The binder covers a helical surface of a bacteriocin immunity protein from Aerococcus, a patch where glutamates lie among small polar and nonpolar side chains. The binder is a nanobody, numbered sequentially along its chain rather than by an antibody scheme. All structures and effects described here are a structural model's predictions, plausible but untested by experiment.

Target sequence: MDLKQSFTESLEHLVESLEANHPEARTTRFVRESLAEVKEAEGVALTGQIQQFLEKAPIVKSSEKLDFSVEEKELWRKVLDHKQLGNNLWGLSL

Starting nanobody: QVQLVESGGGLVQAEGSLRLSCLVSGDTFSKASLGWYRQAPGKQREFVARIFKSGETIYADSVRGRFTISKDNSKKTLYLQMGSLQPEDTAVYYCRLYYSGSYWGQGTQVTVSS

This is the structural model for those sequences.
């Protein structure tokens, strides 16, 4: 599974839960919009969208102080694990 | 028009096993992920397990290794195989379909006696 497919799938799982549990949250809107942007991006633009998401997502989440369920924490972790994969594959330090 | 009907709950002794089923009406079963939640008296409803459309699964730490979520697309049925049951697993168990938001079943009682 390539990086775009893996990242997109993990975001889709997370969005599905966030929309079900926190439909009006700012974090939910941010992740949903980021998923749409990642789906439309390729090449350097894709790398940029992933890096931007990984940098901004924790800030958005903490600013809202949203109480994540066990399910959401696991899905969040799976998305953020791509930071390590990106560092190894793309030579990026995040 | 989506309906979820749980079954298979009951009274079981500690260390016993129980299999829950959730029948999903309509043709959305294969298009969405499904999960199990539970609610013990005086507690908030909590996540138990989820199976995604792809077949990937996740579990709450409290049940990992003891419970197995699965599905049968041809029967439109979600399952939860519960093993090594403890009194702390006593709760009403709900199935959930993640389609256009969420649909919930009415729940099935599981009671584990010591």

The target presents E9, H13, E16, S17, A20 and N21 from one stretch, and E71, E74, L75 and K78 from another. Each step changes the current lead, which at first is the starting nanobody.

## Step 1: R96Y

Tyrosine replaces R96 in the binder's CDR3, which hydrogen-bonds to target N21 and the backbone of A20. Predicted affinity decreases. The variant cannot be placed reliably, so its contacts are unknown, but a rigid ring probably cannot reproduce arginine's hydrogen bonds.

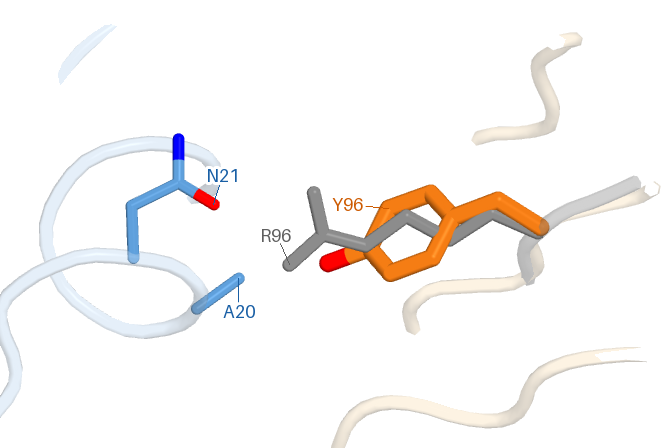
R96Y overlaid on the lead's pose, with the old side chain gray, the new one orange and target A20 and N21 blue. The close-ups each come from a single predicted structure, whose polar contacts are dashed; some don't hold up in repeat predictions, and the text doesn't count them.

## Step 2: Y98S

Also in CDR3, Y98 rests against target E16 and A20 and hydrogen-bonds to E71. With serine there, predicted binding is greatly reduced. No dependable binding mode emerges; serine is likely too small to cover the same surface.

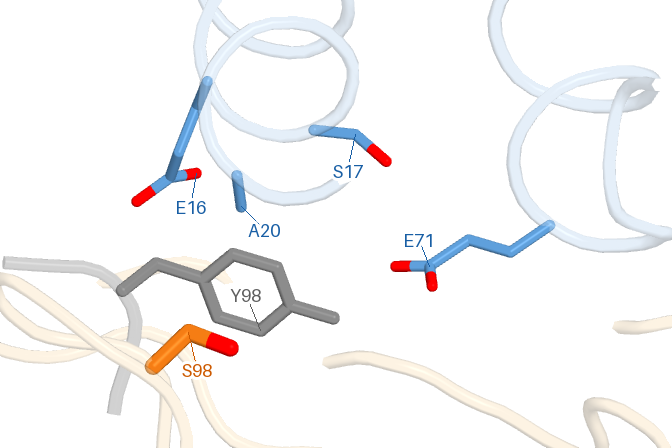
Y98S beside target E16, S17, A20 and E71.

## Step 3: R96P

Binder R96, the partner of target A20 and N21, becomes proline. The design ranks far worse, and its placement is uncertain. Proline donates no hydrogen bonds and may also distort the backbone at the base of CDR3.

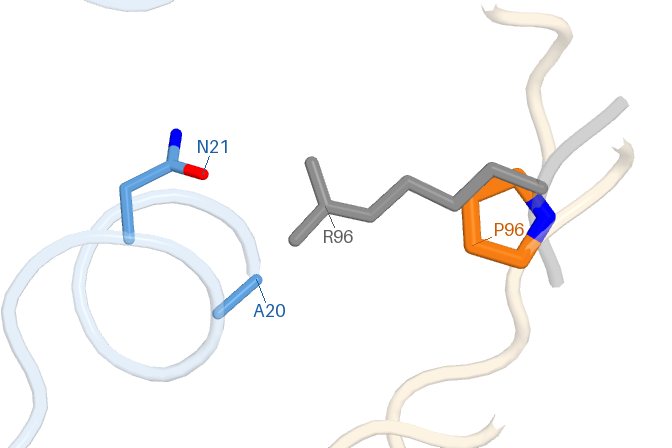
R96P with target A20 and N21.

## Step 4: S33M

In CDR1, S33 hydrogen-bonds to target E16. Changing it to methionine gives what is expected to be a much weaker binder. The new contacts are unresolved, but methionine lacks the hydroxyl and may crowd the helix.

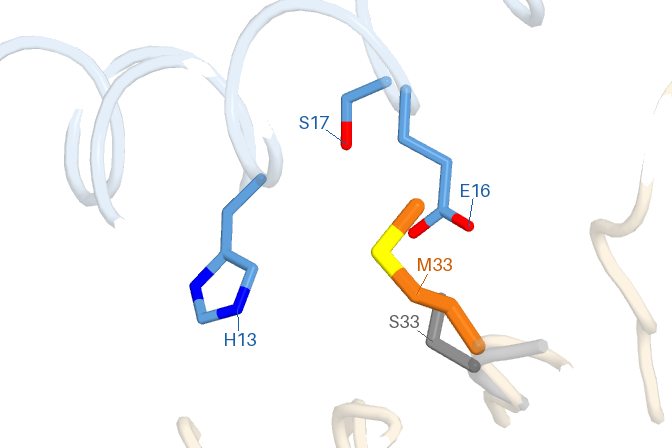
S33M superimposed on the lead's pose, near target H13, E16 and S17.

## Step 5: S33R

Arginine takes the place of the same serine and its hydrogen bond to target E16. Predicted affinity drops steeply, and the model settles on no clear complex. Although arginine can pair with glutamate, it may simply be too long for this spot.

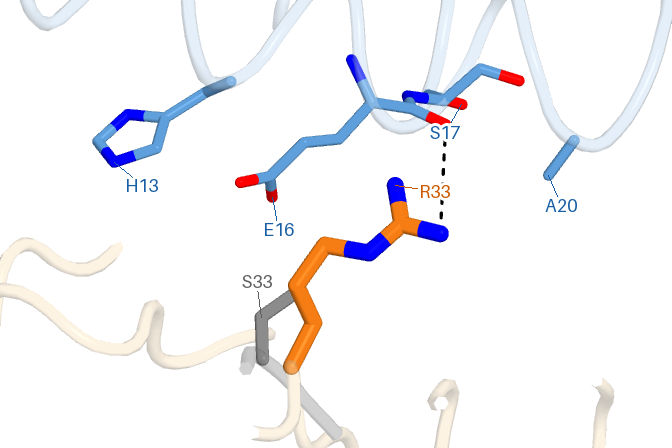
S33R facing target H13, E16, S17 and A20.

## Step 6: F52Q

F52 in CDR2, which lies against target H13 and L75, becomes glutamine. Predicted binding is reduced. There is no trustworthy geometry to inspect, though a polar amide is plausibly a poor substitute for a ring between histidine and leucine.

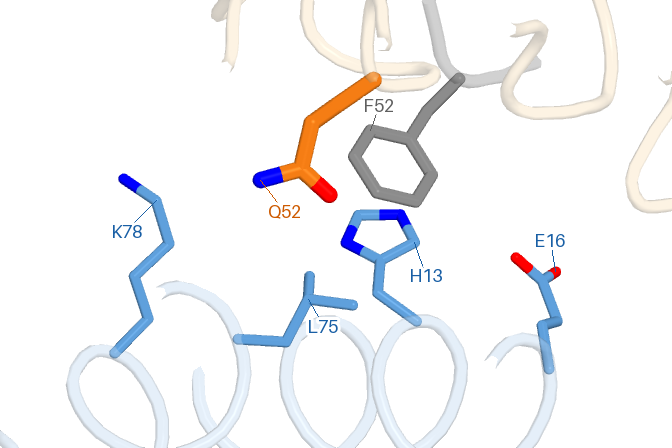
F52Q among target H13, E16, L75 and K78.

## Step 7: Y98R

This change puts arginine at binder Y98, whose side chain meets target E16, A20 and E71. The variant ranks far worse and has no convincing orientation. Positive charge near the glutamates apparently does not make up for the lost ring.

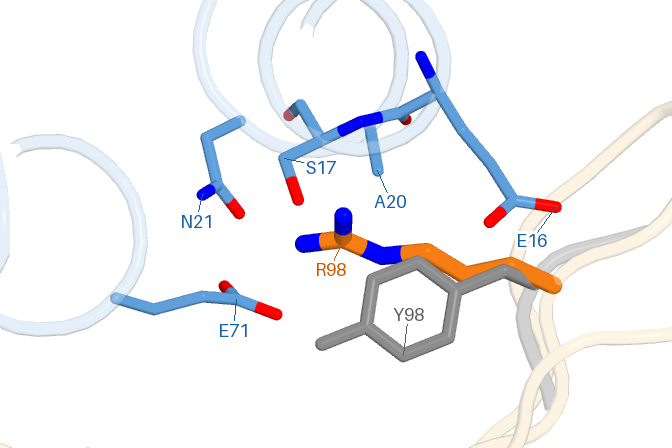
R98 of the Y98R variant, laid onto the lead's pose by target E16, A20 and E71.

## Step 8: Y98Q

Glutamine is next to replace Y98, against target E16, A20 and E71. A large decrease in predicted affinity follows, with the interface left undefined. Glutamine can still form hydrogen bonds, which suggests that this ability alone is insufficient here.

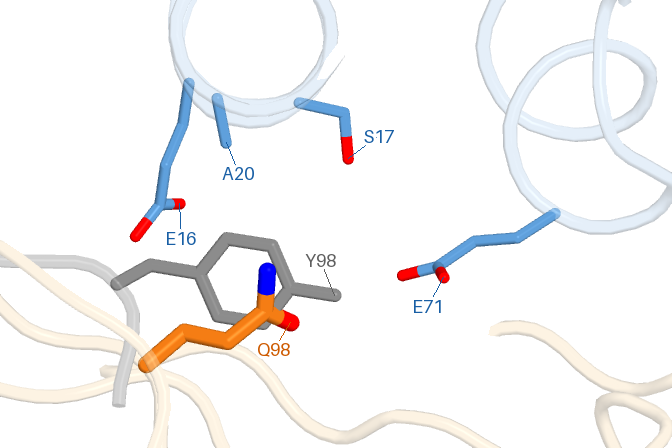
Y98Q near target E16, S17, A20 and E71.

## Step 9: Y98N

Y98 becomes asparagine, exchanging the side chain that touches target E16, A20 and E71 for a short amide. Binding is expected to be much weaker. The contacts cannot be read, but asparagine probably lacks both the reach and the flat surface required.

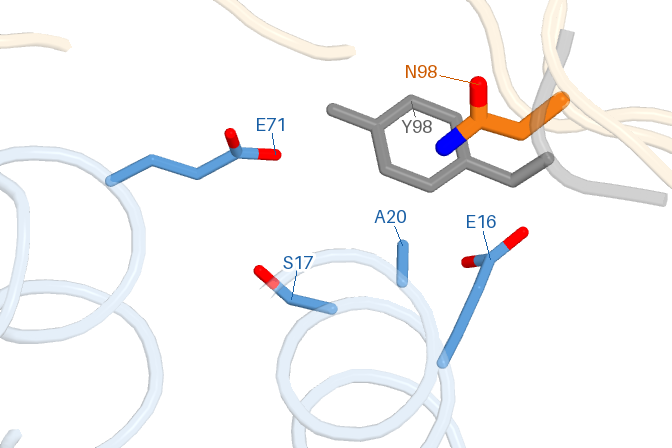
Y98N with target E16, S17, A20 and E71.

## Step 10: G101A

G101 in CDR3 only grazes target A20, and alanine adds a methyl group to it. The design ranks worse, without a reliable placement. So marginal a contact does not explain the loss; perhaps the loop needs glycine's backbone freedom.

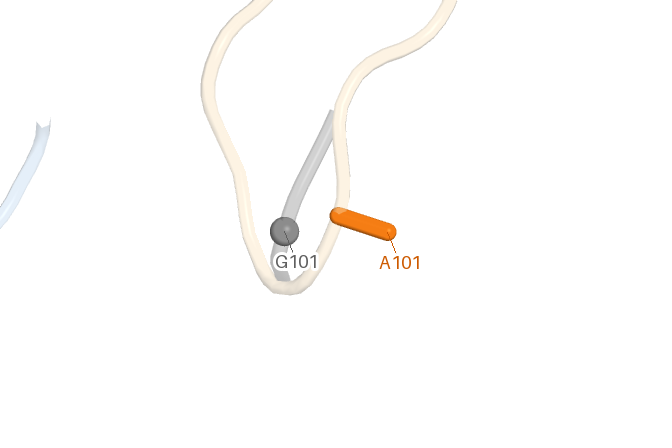
G101A, with no target residue near enough to draw.

## Step 11: F52S

Serine replaces the binder's F52 ring, which sits on target H13 and L75. Predicted binding is sharply reduced, and the arrangement of the chains is in doubt. The loss exceeds that with glutamine, consistent with a need for bulk as well as nonpolar character.

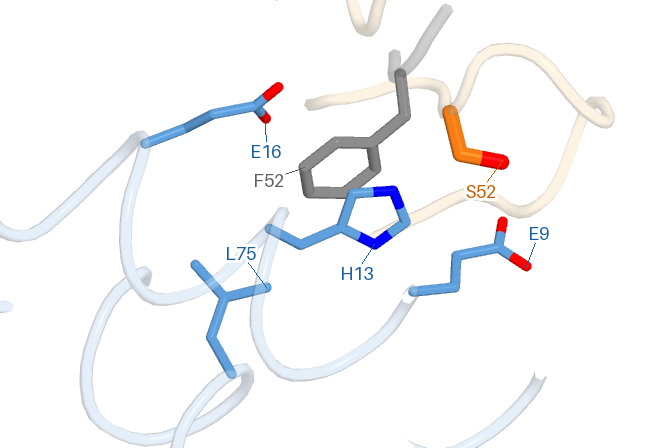
F52S beside target E9, H13, E16 and L75.

## Step 12: R96L

Binder R96, with its hydrogen bonds to target A20 and N21, changes to leucine. This is expected to be a far weaker binder. No clear interface results, but together with tyrosine and proline, leucine points to a need for arginine's long reach and polar tip.

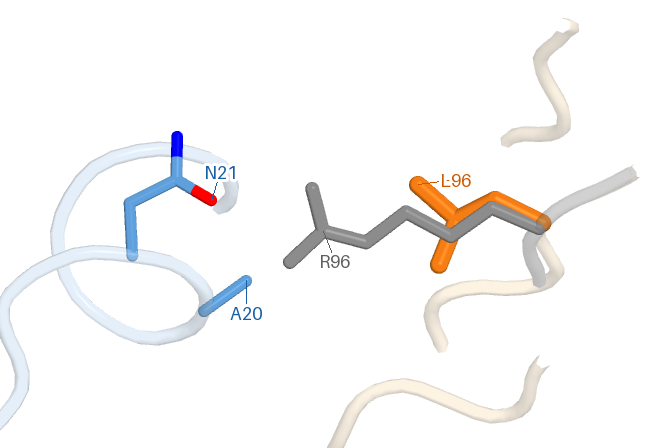
R96L overlaid on the lead's pose, with target A20 and N21.

## Step 13: I58M

I58 in CDR2, which touches target E74 and L75, becomes methionine. Predicted affinity increases, and this design becomes the current lead. M58 keeps those neighbours and also reaches target E71, probably because its longer, unbranched chain can follow the helix surface.

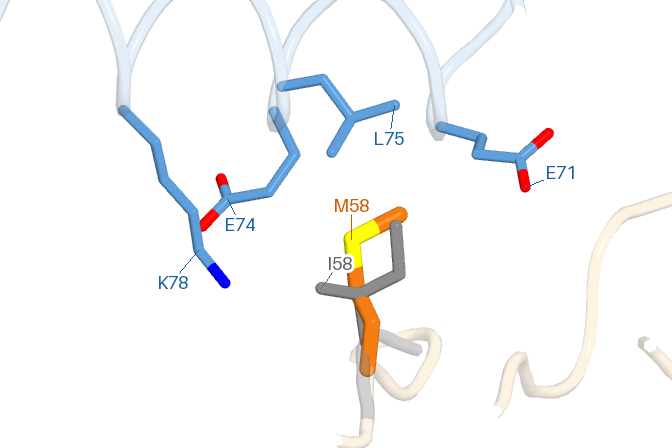
I58M against target E71, E74, L75 and K78.

## Step 14: Y98R

In the lead carrying M58, Y98 lies on target E16 and hydrogen-bonds to E71. Arginine here again ranks far worse. The complex is poorly defined, and M58 seems not to relieve the need for a ring.

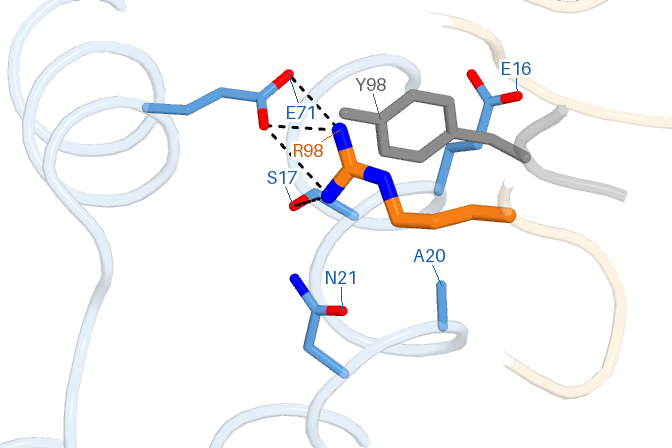
Y98R near target E16, S17, A20, N21 and E71.

## Step 15: S102W

Tryptophan replaces S102, a CDR3 residue that just brushes target A20. Predicted affinity falls a long way, and the binder's position becomes uncertain. The old contact offers little explanation, though such a large ring could crowd the interface edge or reshape the loop.

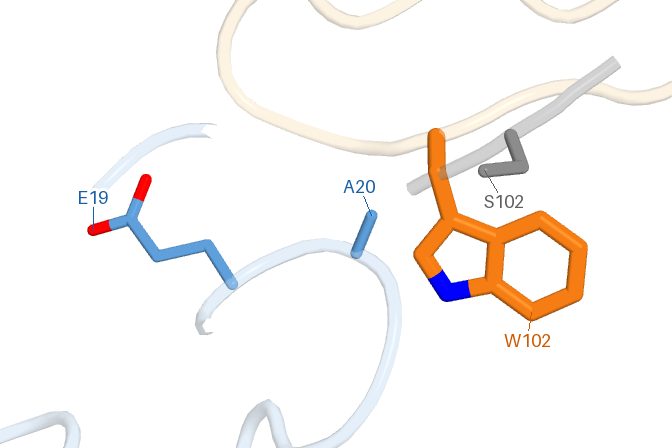
S102W with target E19 and A20.

## Step 16: Y98K

Binder Y98, in contact with target E16 and E71, changes to lysine. Predicted binding is greatly reduced. No new contacts can be assigned, but as with arginine, a flexible cation appears unable to stand in for an aromatic face.

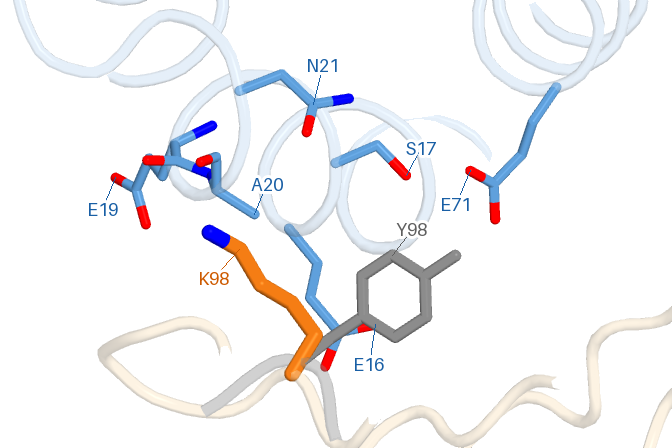
Y98K superimposed on the lead's pose, by target E16, A20 and E71.

## Step 17: S33R

In the current lead, S33 hydrogen-bonds to target E16 through both side chain and backbone. Arginine in its place is expected to make a much weaker binder, as it does without M58. The geometry is again unresolved, and lack of room remains the likely cause.

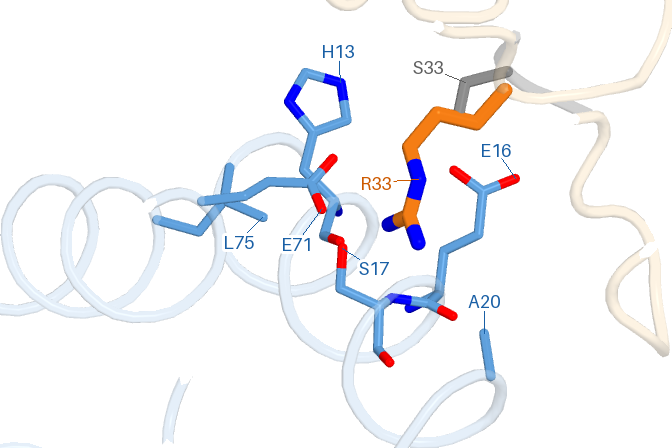
S33R laid onto the lead's pose, near target H13, E16, S17 and E71.

## Step 18: Y98F

Phenylalanine removes only the hydroxyl of Y98, which rests on target E16 and hydrogen-bonds to E71. Predicted binding is improved, and F98 joins M58 in the current lead. The ring contacts target E16 and A20, and its hydrogen bond is gone, while binder Y37 gains packing against E71. The ring thus seems to be what matters, and dropping the hydroxyl may let nearby side chains settle more closely.

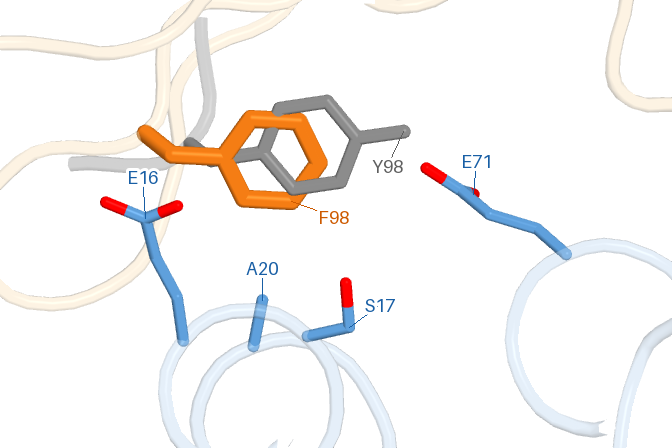
Y98F beside target E16, S17, A20 and E71.

## Step 19: E56Q

E56 in CDR2 forms a salt bridge with target K78 but sits near the like charge of E9. With glutamine, predicted binding is essentially unchanged, so the lead keeps E56. Q56 makes only a glancing contact with target H13. Losing the attraction and the repulsion together may roughly cancel out.

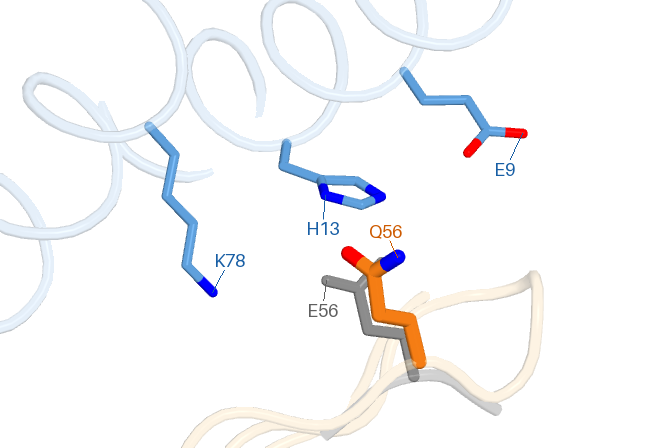
E56Q with target E9, H13 and K78.

## The final design

The best design carries I58M and Y98F. It ranks far better than the start, and its interface is predicted with confidence.

Final nanobody: QVQLVESGGGLVQAEGSLRLSCLVSGDTFSKASLGWYRQAPGKQREFVARIFKSGETMYADSVRGRFTISKDNSKKTLYLQMGSLQPEDTAVYYCRLFYSGSYWGQGTQVTVSS

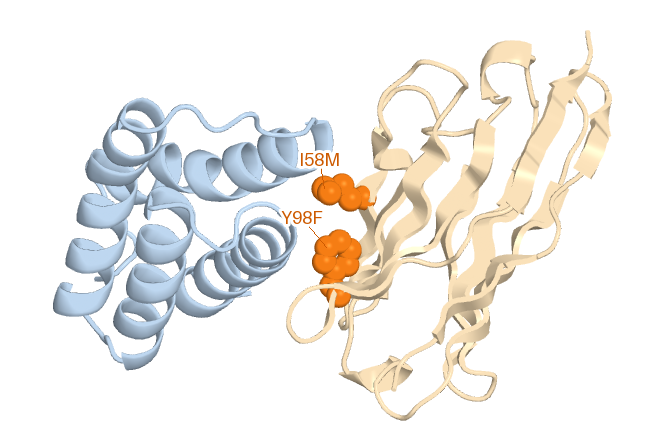
The final complex, with the target pale blue, the binder pale orange and the changed side chains as orange spheres.

## What this target wants

The predictions favor a binder that combines closely fitted polar contacts with nonpolar packing along the helices. Binder R50 forms salt bridges with target E16 and E71 and hydrogen-bonds to S17, while framework Y37 and F47 also meet E71. These binder positions are never varied, so their importance is inferred from structure alone.

Among the varied positions, the model prefers a small serine at 33 for target E16 and arginine at 96 for N21. It favors phenylalanine at 52 against H13 and L75, flexible methionine at 58 along E71, E74 and L75, and an aromatic ring at 98 over E16 and A20, with phenylalanine ahead of tyrosine. Position 56 accepts either glutamate or glutamine.

The predictions argue against trading either ring for a polar side chain, and against added bulk at binder positions 33, 101 and 102. Acidic as this surface is, they also disfavor positive charge at 33 or 98, where shape appears to count for more.